# Side-chain chemistry at the interface of a minibinder and ADP-ribosylation factor

The binder covered a stretch of exposed β-strands, with neighbouring loops and short helices, on ADP-ribosylation factor from Rhabditida. This surface was aromatic and aliphatic on one side and polar and charged on the other. Structures and outcomes alike were computed rather than measured, so every statement about binding is a prediction.

Target sequence: MGLTISNLFGRLFGKKQVRILMVGLDAAGKTTILYKLKLGEIVTTIPTIGFNVETVEYKNISFTVWDVGGQDKIRPLWRHYFQNTQGLIFVVDSNDRERVDESREELHKMLNEDELRDATLLVFANKQDLPNAMSAAELTDKLGLHNLRSRQWYIQATCATQGNGLYEGLDWLSNQLSKS

Starting binder, 67 residues: GKEELEERFIELGKEWMRANEEKFNYRVEAWRRGATRRDRRRLRRMERRKERIKRQMKEVFRRIEAL

The predicted pose of the binder on its target:
Amino acid sequence: MGLTISNLFGRLFGKKQVRILMVGLDAAGKTTILYKLKLGEIVTTIPTIGFNVETVEYKNISFTVWDVGGQDKIRPLWRHYFQNTQGLIFVVDSNDRERVDESREELHKMLNEDELRDATLLVFANKQDLPNAMSAAELTDKLGLHNLRSRQWYIQATCATQGNGLYEGLDWLSNQLSKS
Amino acid sequence: GKEELEERFIELGKEWMRANEEKFNYRVEAWRRGATRRDRRRLRRMERRKERIKRQMKEVFRRIEAL
Repeated sequence: MGLTISNLFGRLFGKKQVRILMVGLDAAGKTTILYKLKLGEIVTTIPTIGFNVETVEYKNISFTVWDVGGQDKIRPLWRHYFQNTQGLIFVVDSNDRERVDESREELHKMLNEDELRDATLLVFANKQDLPNAMSAAELTDKLGLHNLRSRQWYIQATCATQGNGLYEGLDWLSNQLSKS
Repeated sequence: GKEELEERFIELGKEWMRANEEKFNYRVEAWRRGATRRDRRRLRRMERRKERIKRQMKEVFRRIEAL
């Protein structure tokens, strides 16, 4: 079964619009995931410095990807991306134990935004192929996901470079978004 | 100064985001009714506007880095 928007998200084509935001610290693997989803027309490209944003669109579905680290001065721009977002994908480098607390802080800052209160959360625990990677269970604890009582969430172990886990996580997200 | 350039970068970013939303909304409408040649021309114009803004953002950021 292939990683195409039609295969994963076809049940959403009846909705007016579906906006999915994918975020995480730099180097977590977000761009690799986007290219594996490679899928419809790539409709925008990145400022390569200071503010990296990529958007892929297919029919009524938009995926927007950016880094959340190193950006206190550009944080006001993020609220404009939060509006009308139905799905939030947070990508974490499972092998980067030194930055996991930073990831937790950024994740919870985003989840406290009013514009994202109803967004469904998918966490990709990426780079699971690395020998010392934190498990999805360990990351559930370190990211504080069990404290999210009123939010639909799921954590999926992935290796984006090999494509492992991507279909499973995105299928879960698609199914949740079809119910809202 | 640096603060002034950072404010300019933020304002350009907001302008880019509005242009991006306008293009996406239009593309979805066009897709639902069957996009025409006129629709595709308009979408190309909207994309060129987004690219102009992005080039301005890159230039402002280069100037920030030079400080």

The binder presented two helices to the target. Each variant was made from the best design so far, called the reference, and compared with it. Swapped residues always belong to the binder, and their contact partners to the target.

## The polar edge and the second helix

N25F+R32P+M57F replaced N25, hydrogen-bonded to target Q17 and R19; R32, bonded to the backbone of target F13 and K15; and M57, which lay against target F51. With these swaps, predicted binding was weaker. The complex could not be modelled reliably, leaving the new contacts unknown, although proline could plausibly have disrupted the first helix.

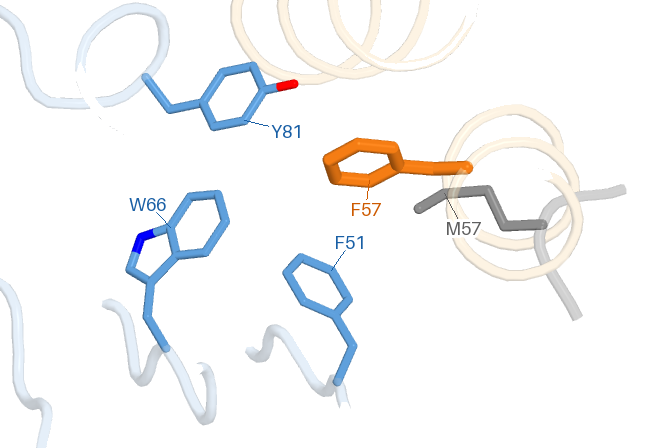
M57F with target F51, W66 and Y81; in close-ups the old side chain is gray, the new one orange and target residues blue. In every panel, a dashed line is a polar contact in that particular model; a bond that most other predictions lack is treated as absent in the text.

N20D+N25D altered two first-helix asparagines: N20 grazed target E57, while N25 bonded to target Q17 and R19. The prediction was a large improvement, and this variant became the reference. D20 formed a salt bridge with R19, despite lying near the like-charged E57, and D25 kept the bond to Q17. Binder W16 and M57 also gained packing on target W66. Charge pairing probably helped, but neither swap was tested alone.

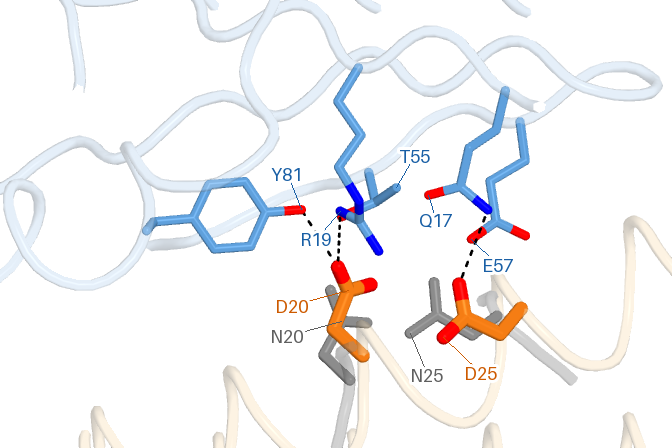
N20D+N25D with target Q17, R19, T55, E57 and Y81.

K50R+F61V changed two second-helix residues. K50 had only brushed target T55 and E57, whereas F61 rested on target G50, F51, V68 and Q71. Predicted recognition of the target was far poorer. The binder shifted, both new residues made only marginal contact, and binder F9 and W16 lost target F51 and W66 respectively. Losing this aromatic packing may explain the decline.

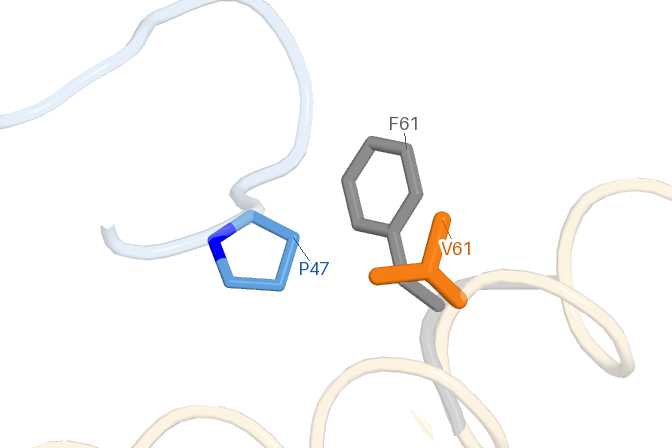
F61V with target P47, the old binder laid onto the new pose.

M17W+K58Q replaced M17, which contacted target W66, L77, H80 and Y81, and K58, which scarcely reached target F51 and N52. Versus the reference, it was predicted to bind about equally well, and it was not retained. W17 met target R19, H80 and Y81, while Q58 hydrogen-bonded to N52 and the F51 backbone. These gains may have been offset by position 17 leaving W66 and L77.

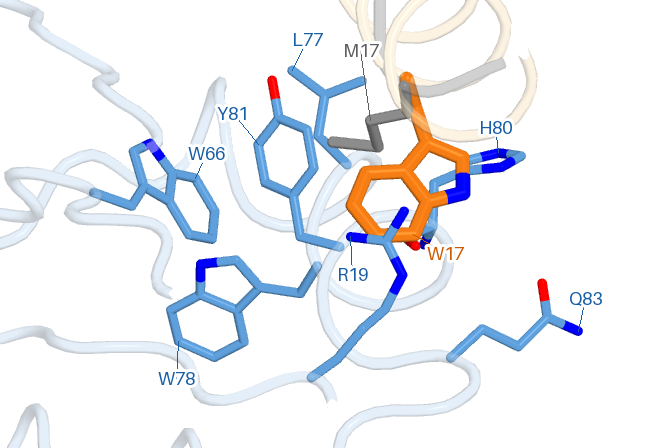
M17W with target R19, W66, L77, W78, H80, Y81 and Q83.

R27Q+K54P+F61M involved R27, salt-bridged to target E57; K54, which engaged target V53 and E54; and F61, beside target F51. The predicted outlook for binding was negative. In a shifted pose, Q27 kept a hydrogen bond to E57, P54 lay on target T45, and M61 made little contact. Lost charge pairs and a proline within the second helix were both plausible causes.

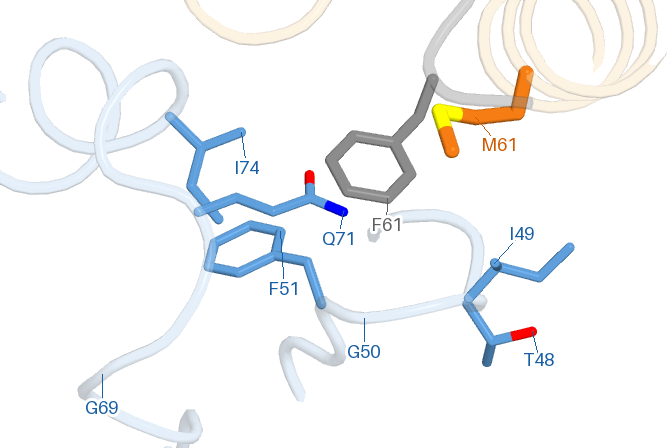
F61M with target T48, I49, G50, F51, G69, Q71 and I74.

## The charged rim and neighbouring packing

D20E+W31Y lengthened the acid paired with target R19 and reduced the ring lying on target K59 and N60. These swaps gave a much weaker predicted binder. E20 kept the salt bridge, Y31 touched only K59, and binder K2 approached the like-charged target K73. Such modest changes did not readily explain so large a loss.

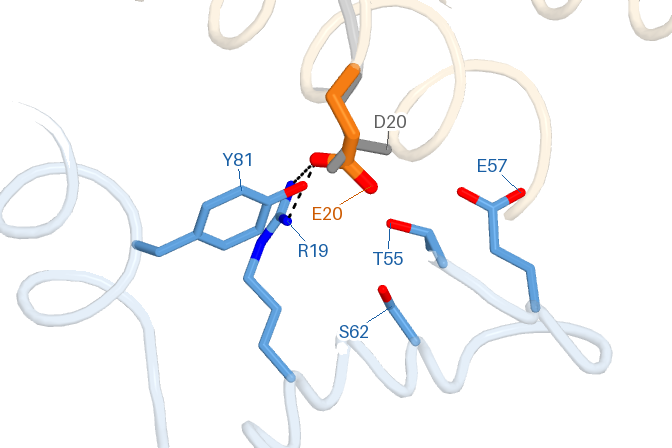
D20E with target R19, T55, E57, S62 and Y81.

K54A+M57G truncated K54, which engaged target V53 and E54, and M57, which covered target F51 and W66. Binding was predicted to weaken relative to the reference. Both small residues were left almost out of reach, and binder W16 moved from target V53 and W66 to T48 and F51. The longer side chains had probably helped seat both helices.

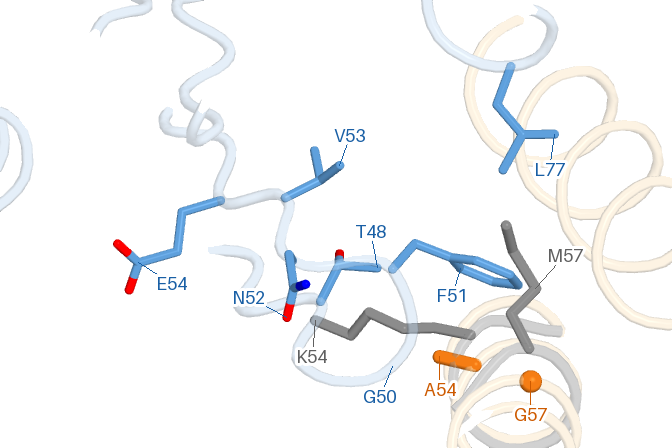
K54A+M57G with target T48, G50, F51, N52, V53, E54 and L77.

I10D+M17Y+F24H altered three hydrophobic first-helix residues: I10 on target L77, M17 between target W66 and Y81, and F24 across target Q17, R19, E57 and N60 to S62. Computed recognition was much poorer. D10 hydrogen-bonded to target H80, Y17 to the Q83 backbone, and H24 to E57 and the N60 backbone. These bonds apparently could not repay the lost packing, which included that of binder W16 on W66.

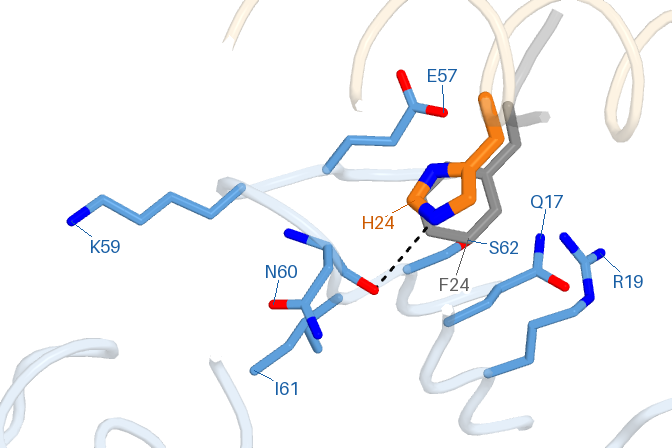
F24H with target Q17, R19, E57, K59, N60, I61 and S62.

D20E+R27S+W31Y changed the partners of target R19, of E57, and of K59 and N60, respectively. It was predicted to bind worse than the reference. E20 kept its salt bridge, S27 hardly reached E57, and Y31 bonded to K59 but lost N60. The decline was smaller than with D20E+W31Y alone, suggesting that the R27 salt bridge was not essential in this background.

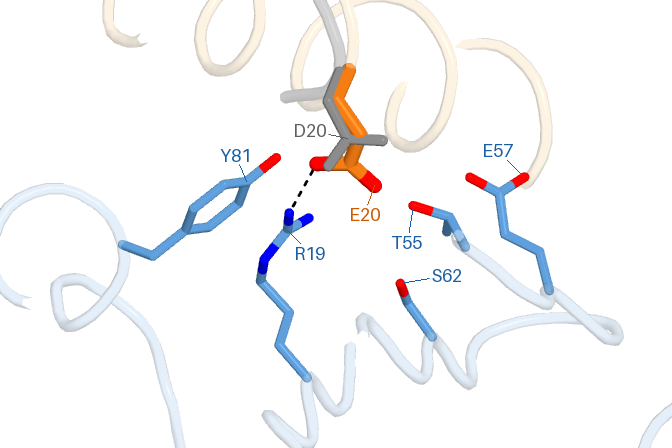
D20E with target R19, T55, E57, S62 and Y81.

F9M+K23I replaced F9, which lay on target F51 and I74, and K23, salt-bridged to target E57. The predicted outlook was strongly negative. The binder moved, M9 settled on target I49, I23 found no stable partner, and binder W16 left target V53 and W66. Removing an aromatic anchor and a charge pair together may have loosened the binder's placement.

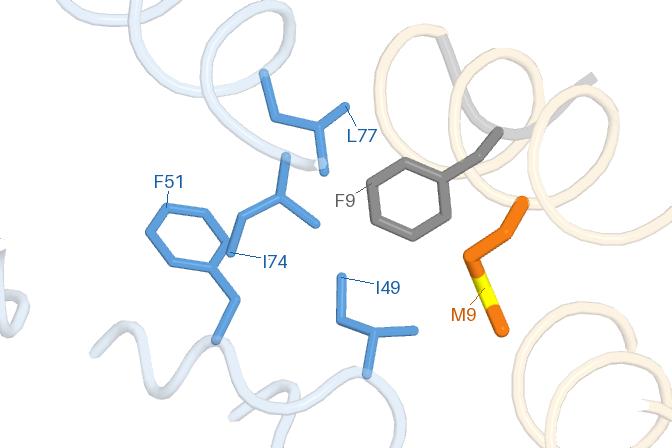
F9M with target I49, F51, I74 and L77.

K14E+R32K reversed the charge of a residue resting on target H80 and replaced the arginine bonded to the backbone of target F13 and K15. The resulting binder was predicted to be far weaker. E14 still touched H80, and K32 bonded to the backbone of target K15 and K16. However, the pose changed, parting binder F9 from target F51 and binder W16 from target V53 and W66. The local contacts did not explain this movement.

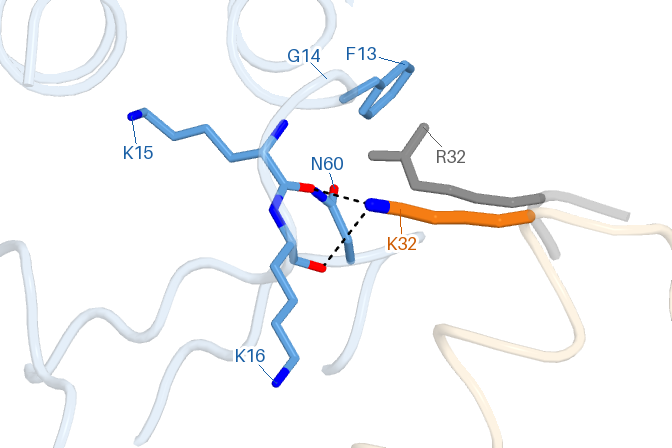
R32K with target F13, G14, K15, K16 and N60.

## The aromatic face around target W66

K14I+W16F altered K14, on target H80, and W16, on target V53 and W66. The prediction was for weakened binding. I14 stayed on H80, but the binder slid, placing F16 on target T45 and I46 and pulling binder K54 off V53. The smaller ring may have filled the tryptophan's site less well.

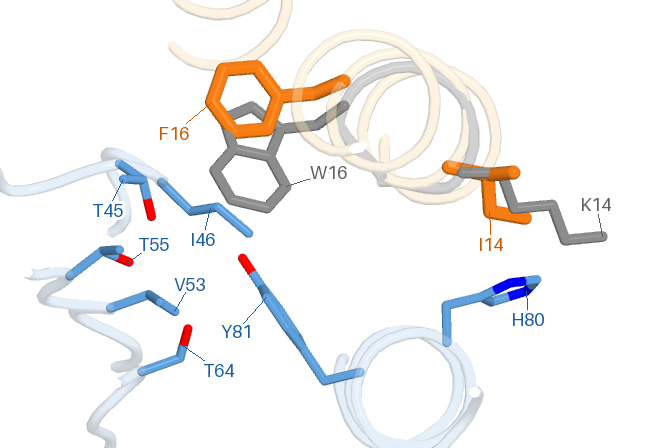
W16F+K14I with target T45, I46, V53, T55, T64, H80 and Y81.

W16Q+D20E+F61Y changed the residues on target V53 and W66, opposite target R19, and beside target G50 and F51. Predicted recognition fell sharply. Q16 had no lasting contact, E20 lost the salt bridge, and Y61 lay on target I49 and F51. Glutamine was probably a poor substitute on a hydrophobic surface, although its effect was not isolated.

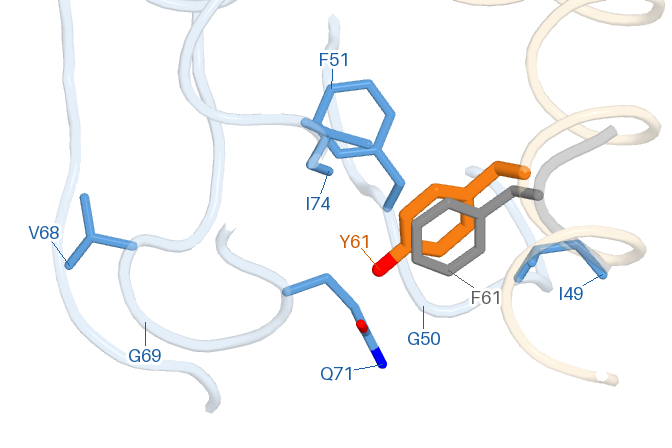
F61Y with target I49, G50, F51, V68, G69, Q71 and I74.

F9M+W16K+K58I removed the rings on target F51 and I74 and on target V53 and W66, along with a lysine that grazed target F51 and N52. Against the reference, it was predicted to bind worse. M9 lost steady contact, K16 only bonded to the V53 backbone, and I58 brushed target P47. Flexible chains seemingly could not replace the aromatic packing.

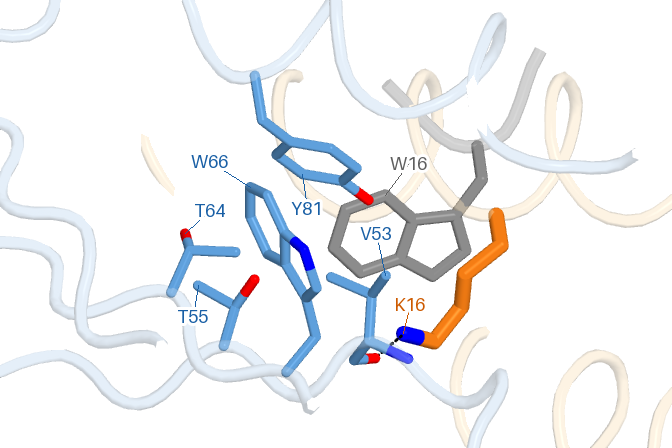
W16K with target V53, T55, T64, W66 and Y81.

M17W+K58Q+F61V replaced M17, on target W66, L77, H80 and Y81; K58, at the fringe of target F51 and N52; and F61, on target G50, F51, V68 and Q71. The predicted outlook was positive, and this variant became the reference. W17 packed among target R19, L21, W66 and Y81 to Q83, bonding to the backbone of Y81 and Q83. Q58 bonded to N52 and the F51 backbone, while V61 lay on G50, F51 and I74.

Because M17W+K58Q alone had been neutral, F61V made the difference in this background, perhaps by letting W17 settle more deeply. Its poor predicted result alongside K50R indicated that the benefit depended on context.

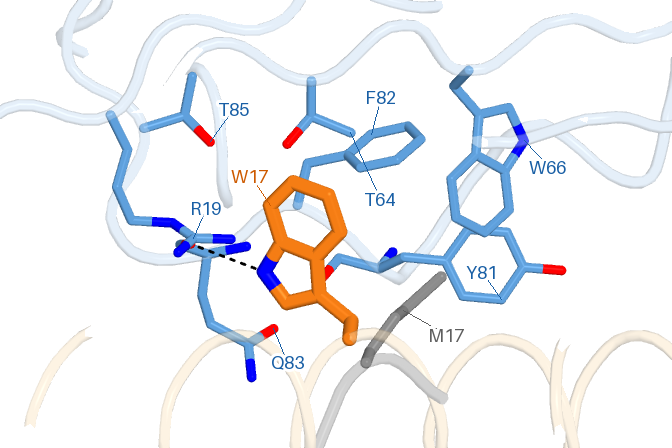
M17W with target R19, T64, W66, Y81, F82, Q83 and T85.

## The flanks of the interface

F24Y+D25S added a hydroxyl to the ring spanning target Q17, R19, E57 and N60 to S62, and shortened the residue bonded to Q17. These swaps left a weaker predicted binder. Y24 bonded to the backbone of target V18 and N60 but lost E57 and I61, and S25 had no consistent partner. The new bonds apparently did not cover these losses.

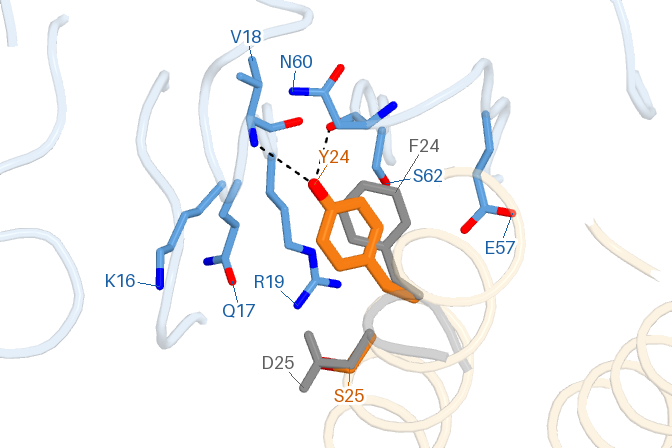
F24Y+D25S with target K16, Q17, V18, R19, E57, N60 and S62.

F9L+E65S replaced F9, now on target F51 and L77, and E65, whose backbone bonded to target K73. Predicted binding weakened relative to the reference. L9 reached only target I74, S65 made no steady contact, and binder W17 left target L21 and met H80. Leucine may have been too small to maintain the surrounding packing.

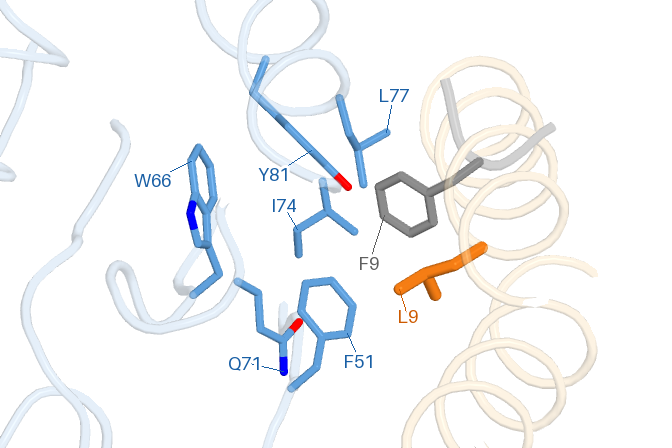
F9L with target F51, W66, Q71, I74, L77 and Y81.

F24W+W31Y+E65N changed F24, on the polar strand surface; W31, on target K59 and N60; and E65, beside target K73. Recognition was predicted to be much poorer. W24 kept its neighbours and added a bond to target Q17, but Y31 lost N60 and N65 lost K73. Binder W16 and W17 also left target T64 and L21 respectively, suggesting that the disturbance reached the centre of the interface.

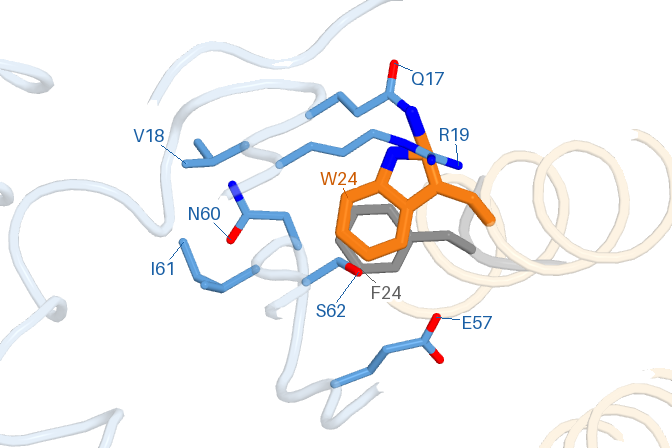
F24W with target Q17, V18, R19, E57, N60, I61 and S62.

## The interface as a whole

The best design carried M17W+N20D+N25D+K58Q+F61V. It had a confidently modelled interface and was predicted to bind far better than the starting binder.

Final sequence: GKEELEERFIELGKEWWRADEEKFDYRVEAWRRGATRRDRRRLRRMERRKERIKRQMQEVVRRIEAL

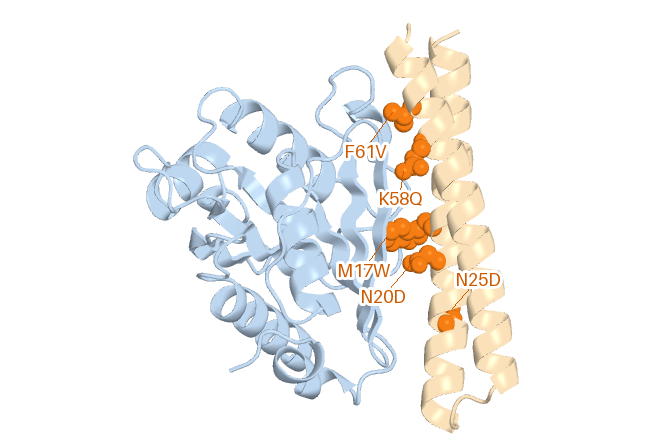
The whole final complex, with the target pale blue, the binder pale orange and side chains that differ from the start as orange spheres.

Although swaps were always tested in groups, the predictions favored an aromatic core on the binder: F9 against target F51 and L77, W16 against target V53 and W66, and W17 beside target Y81 when accompanied by Q58 and the compact V61. Binder I10, K54 and M57 supported this core. On the polar side, they favored binder D20 opposite target R19, D25 at target Q17, and basic residues at 23 and 27 near target E57, with F24 lying across the strands and W31 on target K59 and N60.

The predictions disfavored variants that put proline in the helices, shrank binder F9 or W16, truncated K54 and M57, or traded hydrophobic packing for hydrogen bonds. Even the conservative D20E and W31Y appeared only in variants predicted to be weaker. The most frequent warning sign was binder W16 losing its hold on target W66.